Researcher: The site on this glyoxalase-like domain-containing protein from Micromonospora mixes aromatic side chains with charged and polar ones, spread over strands and loops. How does a 70-residue minibinder cover the greasy parts while satisfying the polar ones?

The target is: MDEQITPILRTDNAEAAVAWYGRLGFTKDWEHRFEPDLPLFVSISRGPMRIFLSEHKGDARPDTLLYLSVHDIDAVAAEFGLSVQQAPWGPEIEVRDPDGNRLRLGATQS

The starting binder is: PSRAEMSQRFIASFERLFQKIGPDRIAFNAFLQSLENDLRDFDDPWSDKEIEDLKRVIRERFEEFLRRNQ

Predicted complex (target, then binder):
């Protein structure tokens, strides 16, 4: 089994965040809430990339930065109306989710 | 609700979670940590012993679930 990392991102509204991450090609795997009035926790994935979105205050702080290496940076830039920036390490864009988490995307190599 | 009643609600909720996550220990552990954080953050927070006792039961139920389903 390959080692992996699963970031846990803070959101105040996981349903809205799921919809936003759908624009990046993520799909919801499952969701769970302990009681109807308690926070929602959601797993989303895109290929091998998995992210947990948590409304639980103790799990994460807002404004987390993630770097994602993706195959489709041009398609993502078009979806968000952004120009791809040419950094010394390659093409890059940054998008901000509804909760202020920052996703910096770069193109995969090989 | 009493600690015993709340504990039973959390245990039942975790058993519903098991059906969604299957053998995914990463998801299980992440949720268990989320619960612990919530319990410490209540206006009437749970003690360390109360939390550890609840976590022990939930872990036992998860391991039993894994055995019954593989």
């Amino acid at each position: 089994m390959d080692e992996q990392i699963t970031p846990i991102l803070r959101t105040d509204n996981a349903e809205a965040a799921v919809a936003w991450y759908g624009r990046l090609g993520f799909t919801k795997d499952w969701e769970h809430r302990f009681e109807p009035d308690l926070p929602l926790f959601v797993s989303i994935s895109r290929g091998p990339m998995r992210i947990f979105l948590s409304e639980h205050k103790g799990d994460a702080r807002p404004d987390t930065l993630l770097y994602l290496s993706v195959h489709d940076i041009d398609a993502v830039a078009a979806e968000f109306g952004l120009s791809v920036q040419q950094a010394p390490w390659g093409p890059e864009i940054e998008v901000r989710d509804p909760d202020g988490n920052r996703l910096r995307l770069g193109a995969t190599q090989s | 609700p009493s600690r015993a009643e709340m504990s039973q609600r959390f245990i039942a909720s975790f058993e519903r979670l098991f059906q969604k996550i299957g053998p995914d220990r990463i998801a299980f552990n992440a949720f268990l940590q989320s619960l612990e954080n919530d319990l410490r953050d209540f206006d009437d927070p749970w003690s360390d012993k109360e939390i550890e006792d609840l976590k022990r039961v939930i872990r036992e139920r998860f391991e039993e679930f894994l055995r019954r389903n593989q």

Modeller: The structures here are models, so every effect on binding is a prediction, not a measurement. Each step makes a change in the best binder so far, the parent.

Researcher: Take D41→R, in the binder's second helix. The aspartate has no consistent partner on the target.

Modeller: It ranks higher and becomes the parent. The arginine only grazes target K57 and G58, while binder N37 gains a hydrogen bond to target D59. Removing an acid near that aspartate may be what helps.

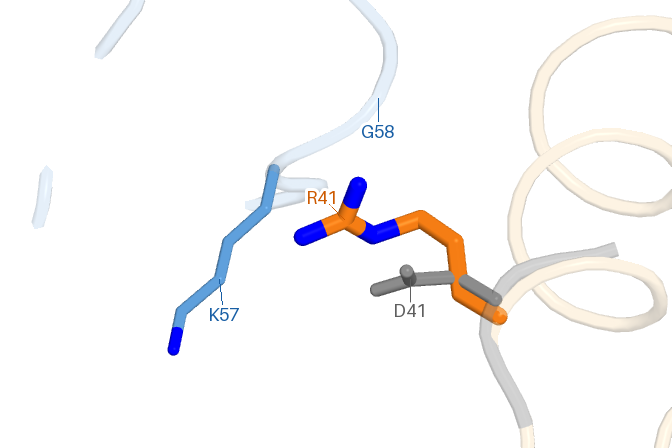
D41→R beside target K57 and G58, with the old side chain gray, the new one orange and target residues blue. Here and below, any dashes link polar atoms that lie close in one sampled model; only those that persist from model to model count as bonds in the text.

Researcher: What about D38→S? That aspartate rests against target H56 and hydrogen-bonds to it.

Modeller: The calculation strongly disfavors it. Serine keeps a hydrogen bond to H56 but loses the packing, so the carboxylate's reach or charge probably matters too.

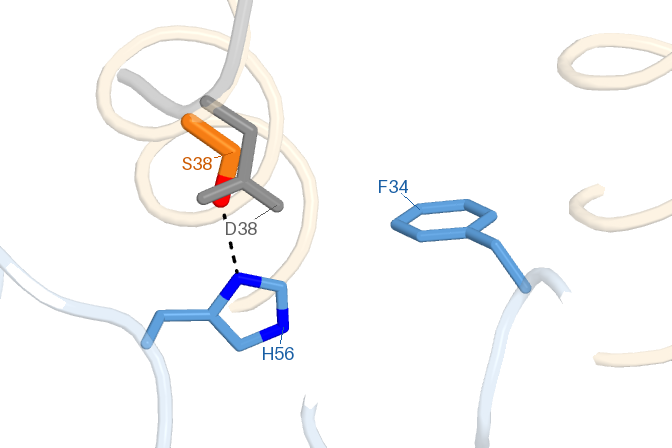
D38→S with target F34 and H56.

Researcher: In the first helix, K20 hydrogen-bonds to target H32 and the backbone of target E31. How does K20→L fare?

Modeller: It ranks far lower. Leucine merely brushes target W30, E31 and H32. It has no side-chain donor, and losing those hydrogen bonds is the likely cost.

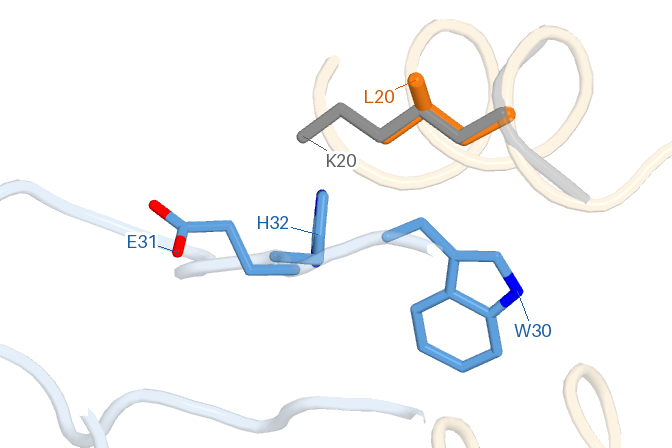
K20→L with target W30, E31 and H32.

Researcher: F10 lies against target F34. And F10→Y?

Modeller: That outperforms the parent in silico and is carried forward. Tyrosine keeps the F34 contact, and binder R41 settles against target K57. No hydrogen bond to the target appears for the hydroxyl, so the contacts don't clearly explain the gain.

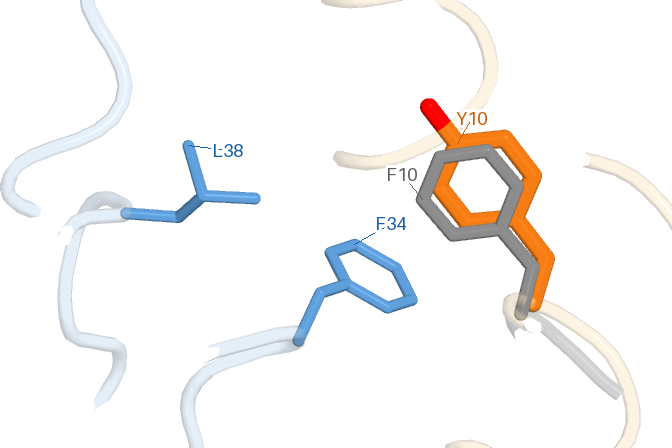
F10→Y with target F34 and L38.

Researcher: F14, a turn along, also touches target F34. What does F14→Y do?

Modeller: This one ranks lower. The ring still meets F34, so the contacts offer no explanation. Perhaps the position is more enclosed, and a hydroxyl gives up water without finding a partner.

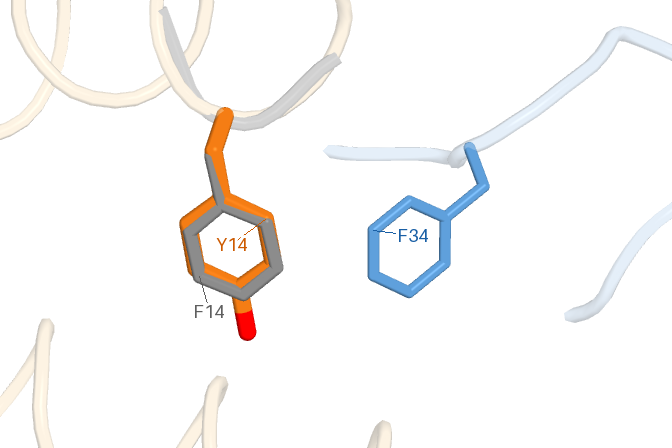
F14→Y with target F34.

Researcher: Consider F31→L in the second helix, where the phenylalanine sits against target H32, F34 and F41.

Modeller: It is strongly favored by the calculation and joins the parent. Leucine keeps those partners and adds target W30. Binder M6 now reaches target E35 and binder F42 reaches target L38, although a backbone hydrogen bond between binder S13 and target H32 goes, as does binder L17's contact with W30. A smaller, branched side chain may fit better among these rings, letting the whole binder reseat.

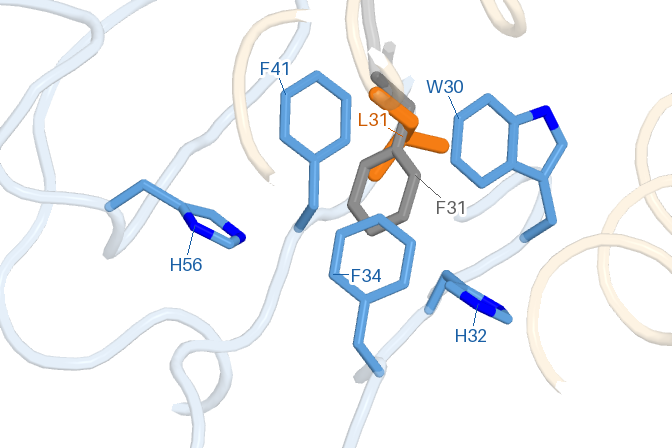
F31→L with target W30, H32, F34, F41 and H56.

Researcher: Its neighbor A30 touches target F52. How about A30→R?

Modeller: It underperforms in silico. Arginine contacts target I8, F41 and F52 and forms a salt bridge with target D59. But binder I26 loses target Q4 and F52, and binder L31 loses target H32, suggesting that the bulk displaces the helix.

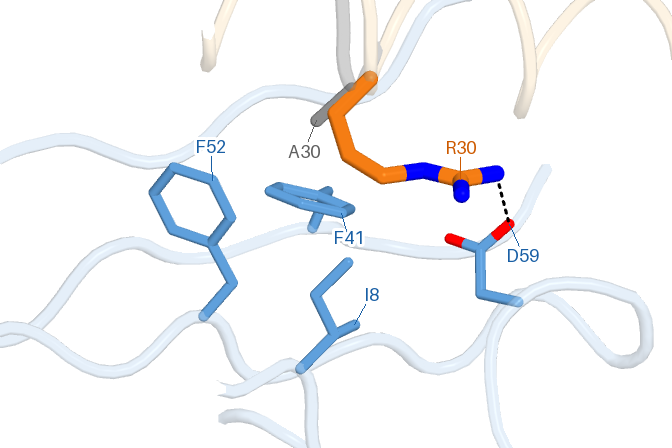
A30→R with target I8, F41, F52 and D59.

Researcher: Now L31→N, replacing the leucine that lies among target W30, H32, F34 and F41.

Modeller: The calculation disfavors it. Asparagine holds on to F34 and F41 but loses W30 and H32. Though near leucine in size, its polar amide probably suits this aromatic hollow poorly.

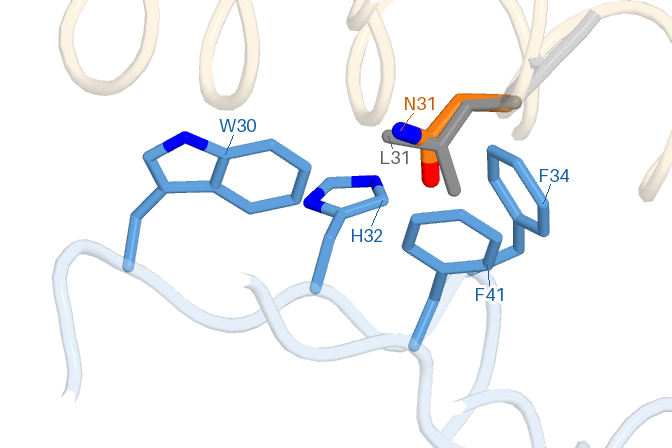
L31→N with target W30, H32, F34 and F41.

Researcher: A27 faces target W30 and touches it. What happens with A27→V?

Modeller: The design ranks far lower. Valine still meets W30, but binder I26 loses target Q4 and F52, and binder A30 also loses F52. The gap seems too tight for valine, whose branching near the backbone also suits helices less well.

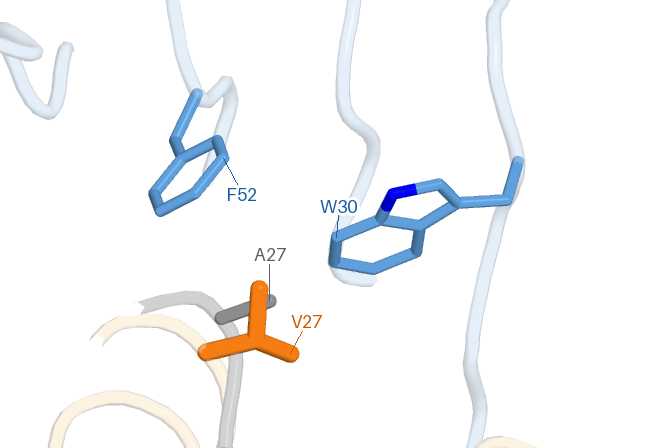
A27→V with target W30 and F52.

Researcher: And L35→M, where the leucine leans on target F34?

Modeller: The ranking is essentially unchanged, so the parent stays. Methionine keeps the F34 contact. Binder S13 regains its backbone hydrogen bond to target H32, while binder R9 loses a salt bridge to target E35, and binder M6 and F42 lose their contacts. Either hydrophobic chain appears adequate.

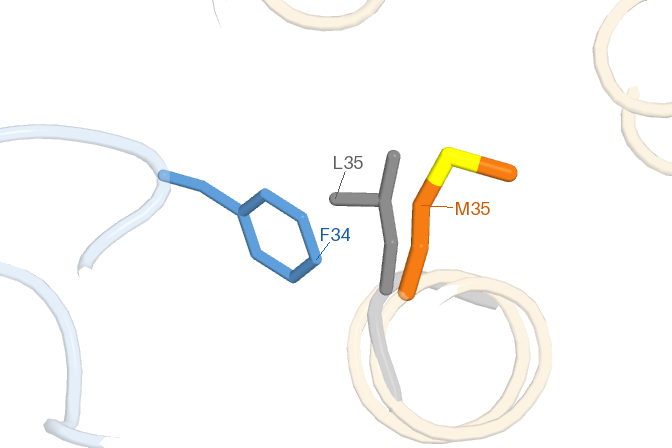
L35→M with target F34.

Researcher: What of F14→P, at the first-helix ring that rests on target F34?

Modeller: It underperforms badly in silico. Proline makes no lasting contact with the target, and binder S13 and K20 both lose hydrogen bonds to target H32. Besides removing the ring, proline lacks a backbone NH and probably distorts the helix.

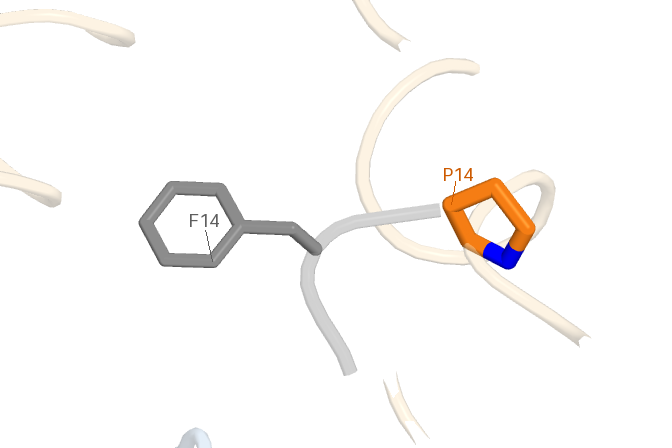
F14→P, with the old binder laid onto the new pose and no target residue close enough to draw.

Researcher: L17 contacts target H32. How does L17→F compare?

Modeller: It ranks about level and isn't kept. Phenylalanine touches target W30 as well as H32, but binder L31 loses W30, and binder M6 and R9 lose their links to target E35. The gains and losses plausibly cancel.

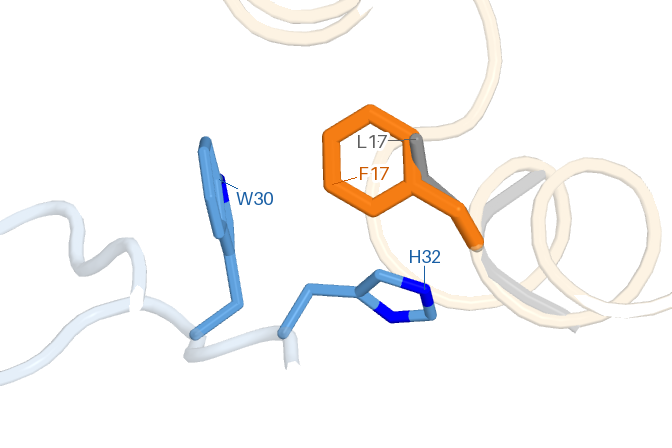
L17→F with target W30 and H32.

Researcher: Suppose F14→Y is made in the present parent, which carries L31. The phenylalanine still touches target F34.

Modeller: Again it is disfavored. Tyrosine retains F34, and binder Y10 and K20 pick up target E35 and W30, respectively. Losing in both backgrounds suggests that the hydroxyl itself is unwelcome here.

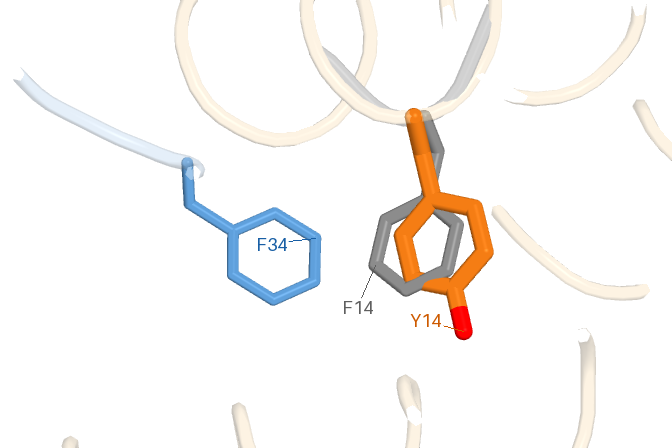
F14→Y in the L31 parent, with target F34.

Researcher: I21 sits against target W30. What about I21→T?

Modeller: The calculation has no real preference, and isoleucine stays. Threonine still touches W30, and binder K20 adds packing against target H32. A smaller, partly polar branch seems sufficient here.

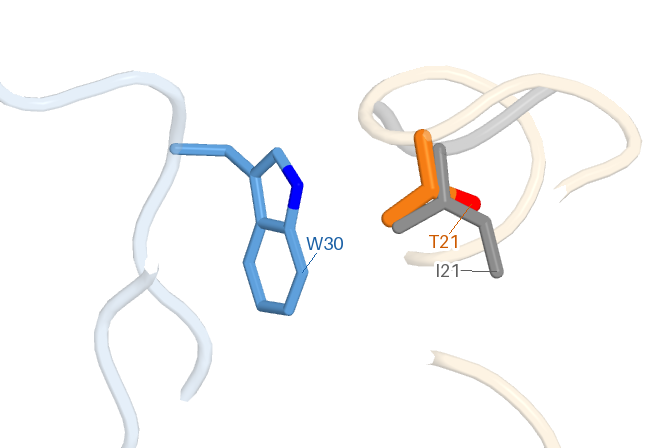
I21→T with target W30.

Researcher: Take A30→L, at the alanine touching target F52.

Modeller: It ranks lower. Leucine meets target I8 and F52, but binder I26 again loses target Q4 and F52, and binder L31 loses target H32. Since arginine causes the same losses, size is a likelier problem than charge.

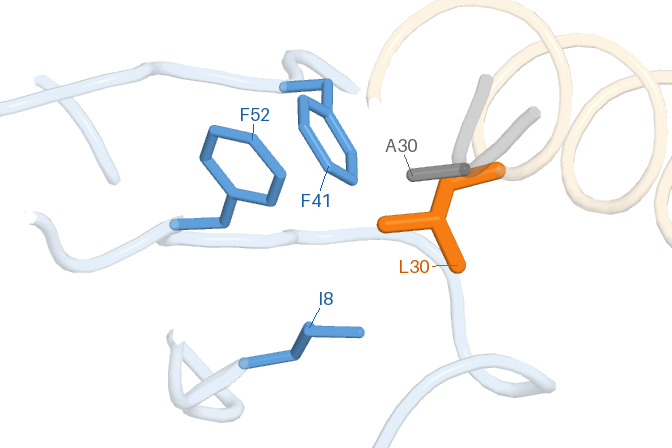
A30→L with target I8, F41 and F52.

Researcher: How does D38→H do, replacing the aspartate that touches and hydrogen-bonds to target H56?

Modeller: It underperforms the parent in silico. Histidine leaves H56 for target L38, and binder R41 ends up near the like charge of target K57. Neither serine nor histidine reproduces aspartate's combination of hydrogen bond, packing and negative charge, which may explain why both fall short.

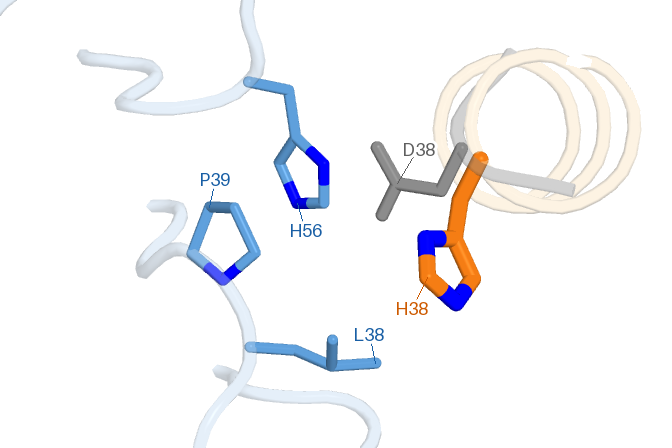
D38→H with target L38, P39 and H56.

Researcher: And R41→F? The arginine lies along target K57.

Modeller: The two rank about equally, so arginine remains. Phenylalanine rests against target G58 instead. Positive charge therefore looks unnecessary, and the earlier gain may come from dropping the acid or from having a larger side chain near this loop.

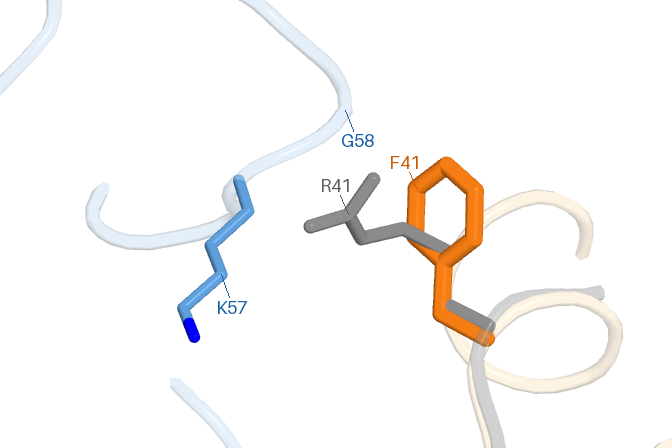
R41→F with target K57 and G58.

Researcher: Which design comes out best overall?

Modeller: The one with F10→Y + F31→L + D41→R. It ranks far higher than the start, and its interface is predicted with confidence.

Its sequence is: PSRAEMSQRYIASFERLFQKIGPDRIAFNALLQSLENDLRRFDDPWSDKEIEDLKRVIRERFEEFLRRNQ

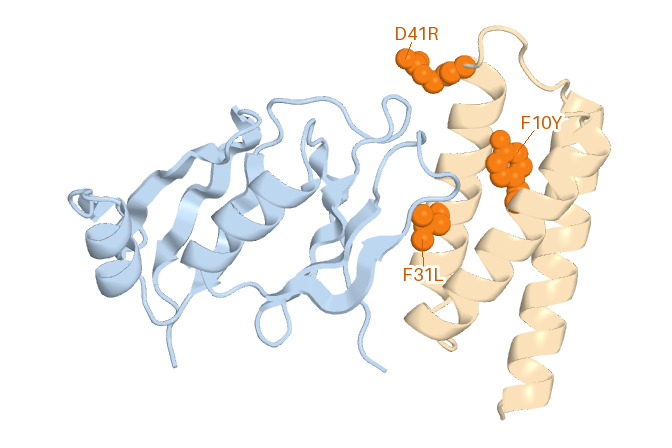
The final complex, with the target pale blue, the binder pale orange and the side chains that differ from the start as orange spheres.

Researcher: So what does this target want from a binder?

Modeller: The predictions favor a closely fitted hydrophobic center. Binder position 31 does best with leucine, among target W30, H32, F34 and F41. Around target F34, they favor tyrosine at binder position 10 but phenylalanine at 14, with leucine or methionine at 35. Binder positions 27 and 30 do best as alanine, apparently keeping the second helix close to target W30 and F52.

Among the polar contacts, they favor binder K20 for target H32 and the E31 backbone, and binder D38 for target H56. The model also has salt bridges from binder R9 to target E35 and binder D24 to target R50, though no step changes those residues. Binder positions 17, 21 and 41 tolerate some variation.

The calculation disfavors bulk at binder positions 27 and 30, a polar amide at 31, a hydroxyl or proline at 14, aspartate at 41, and replacements that give up the interactions of K20 or D38. A side chain that gains contacts can still rank lower when its neighbors lose theirs.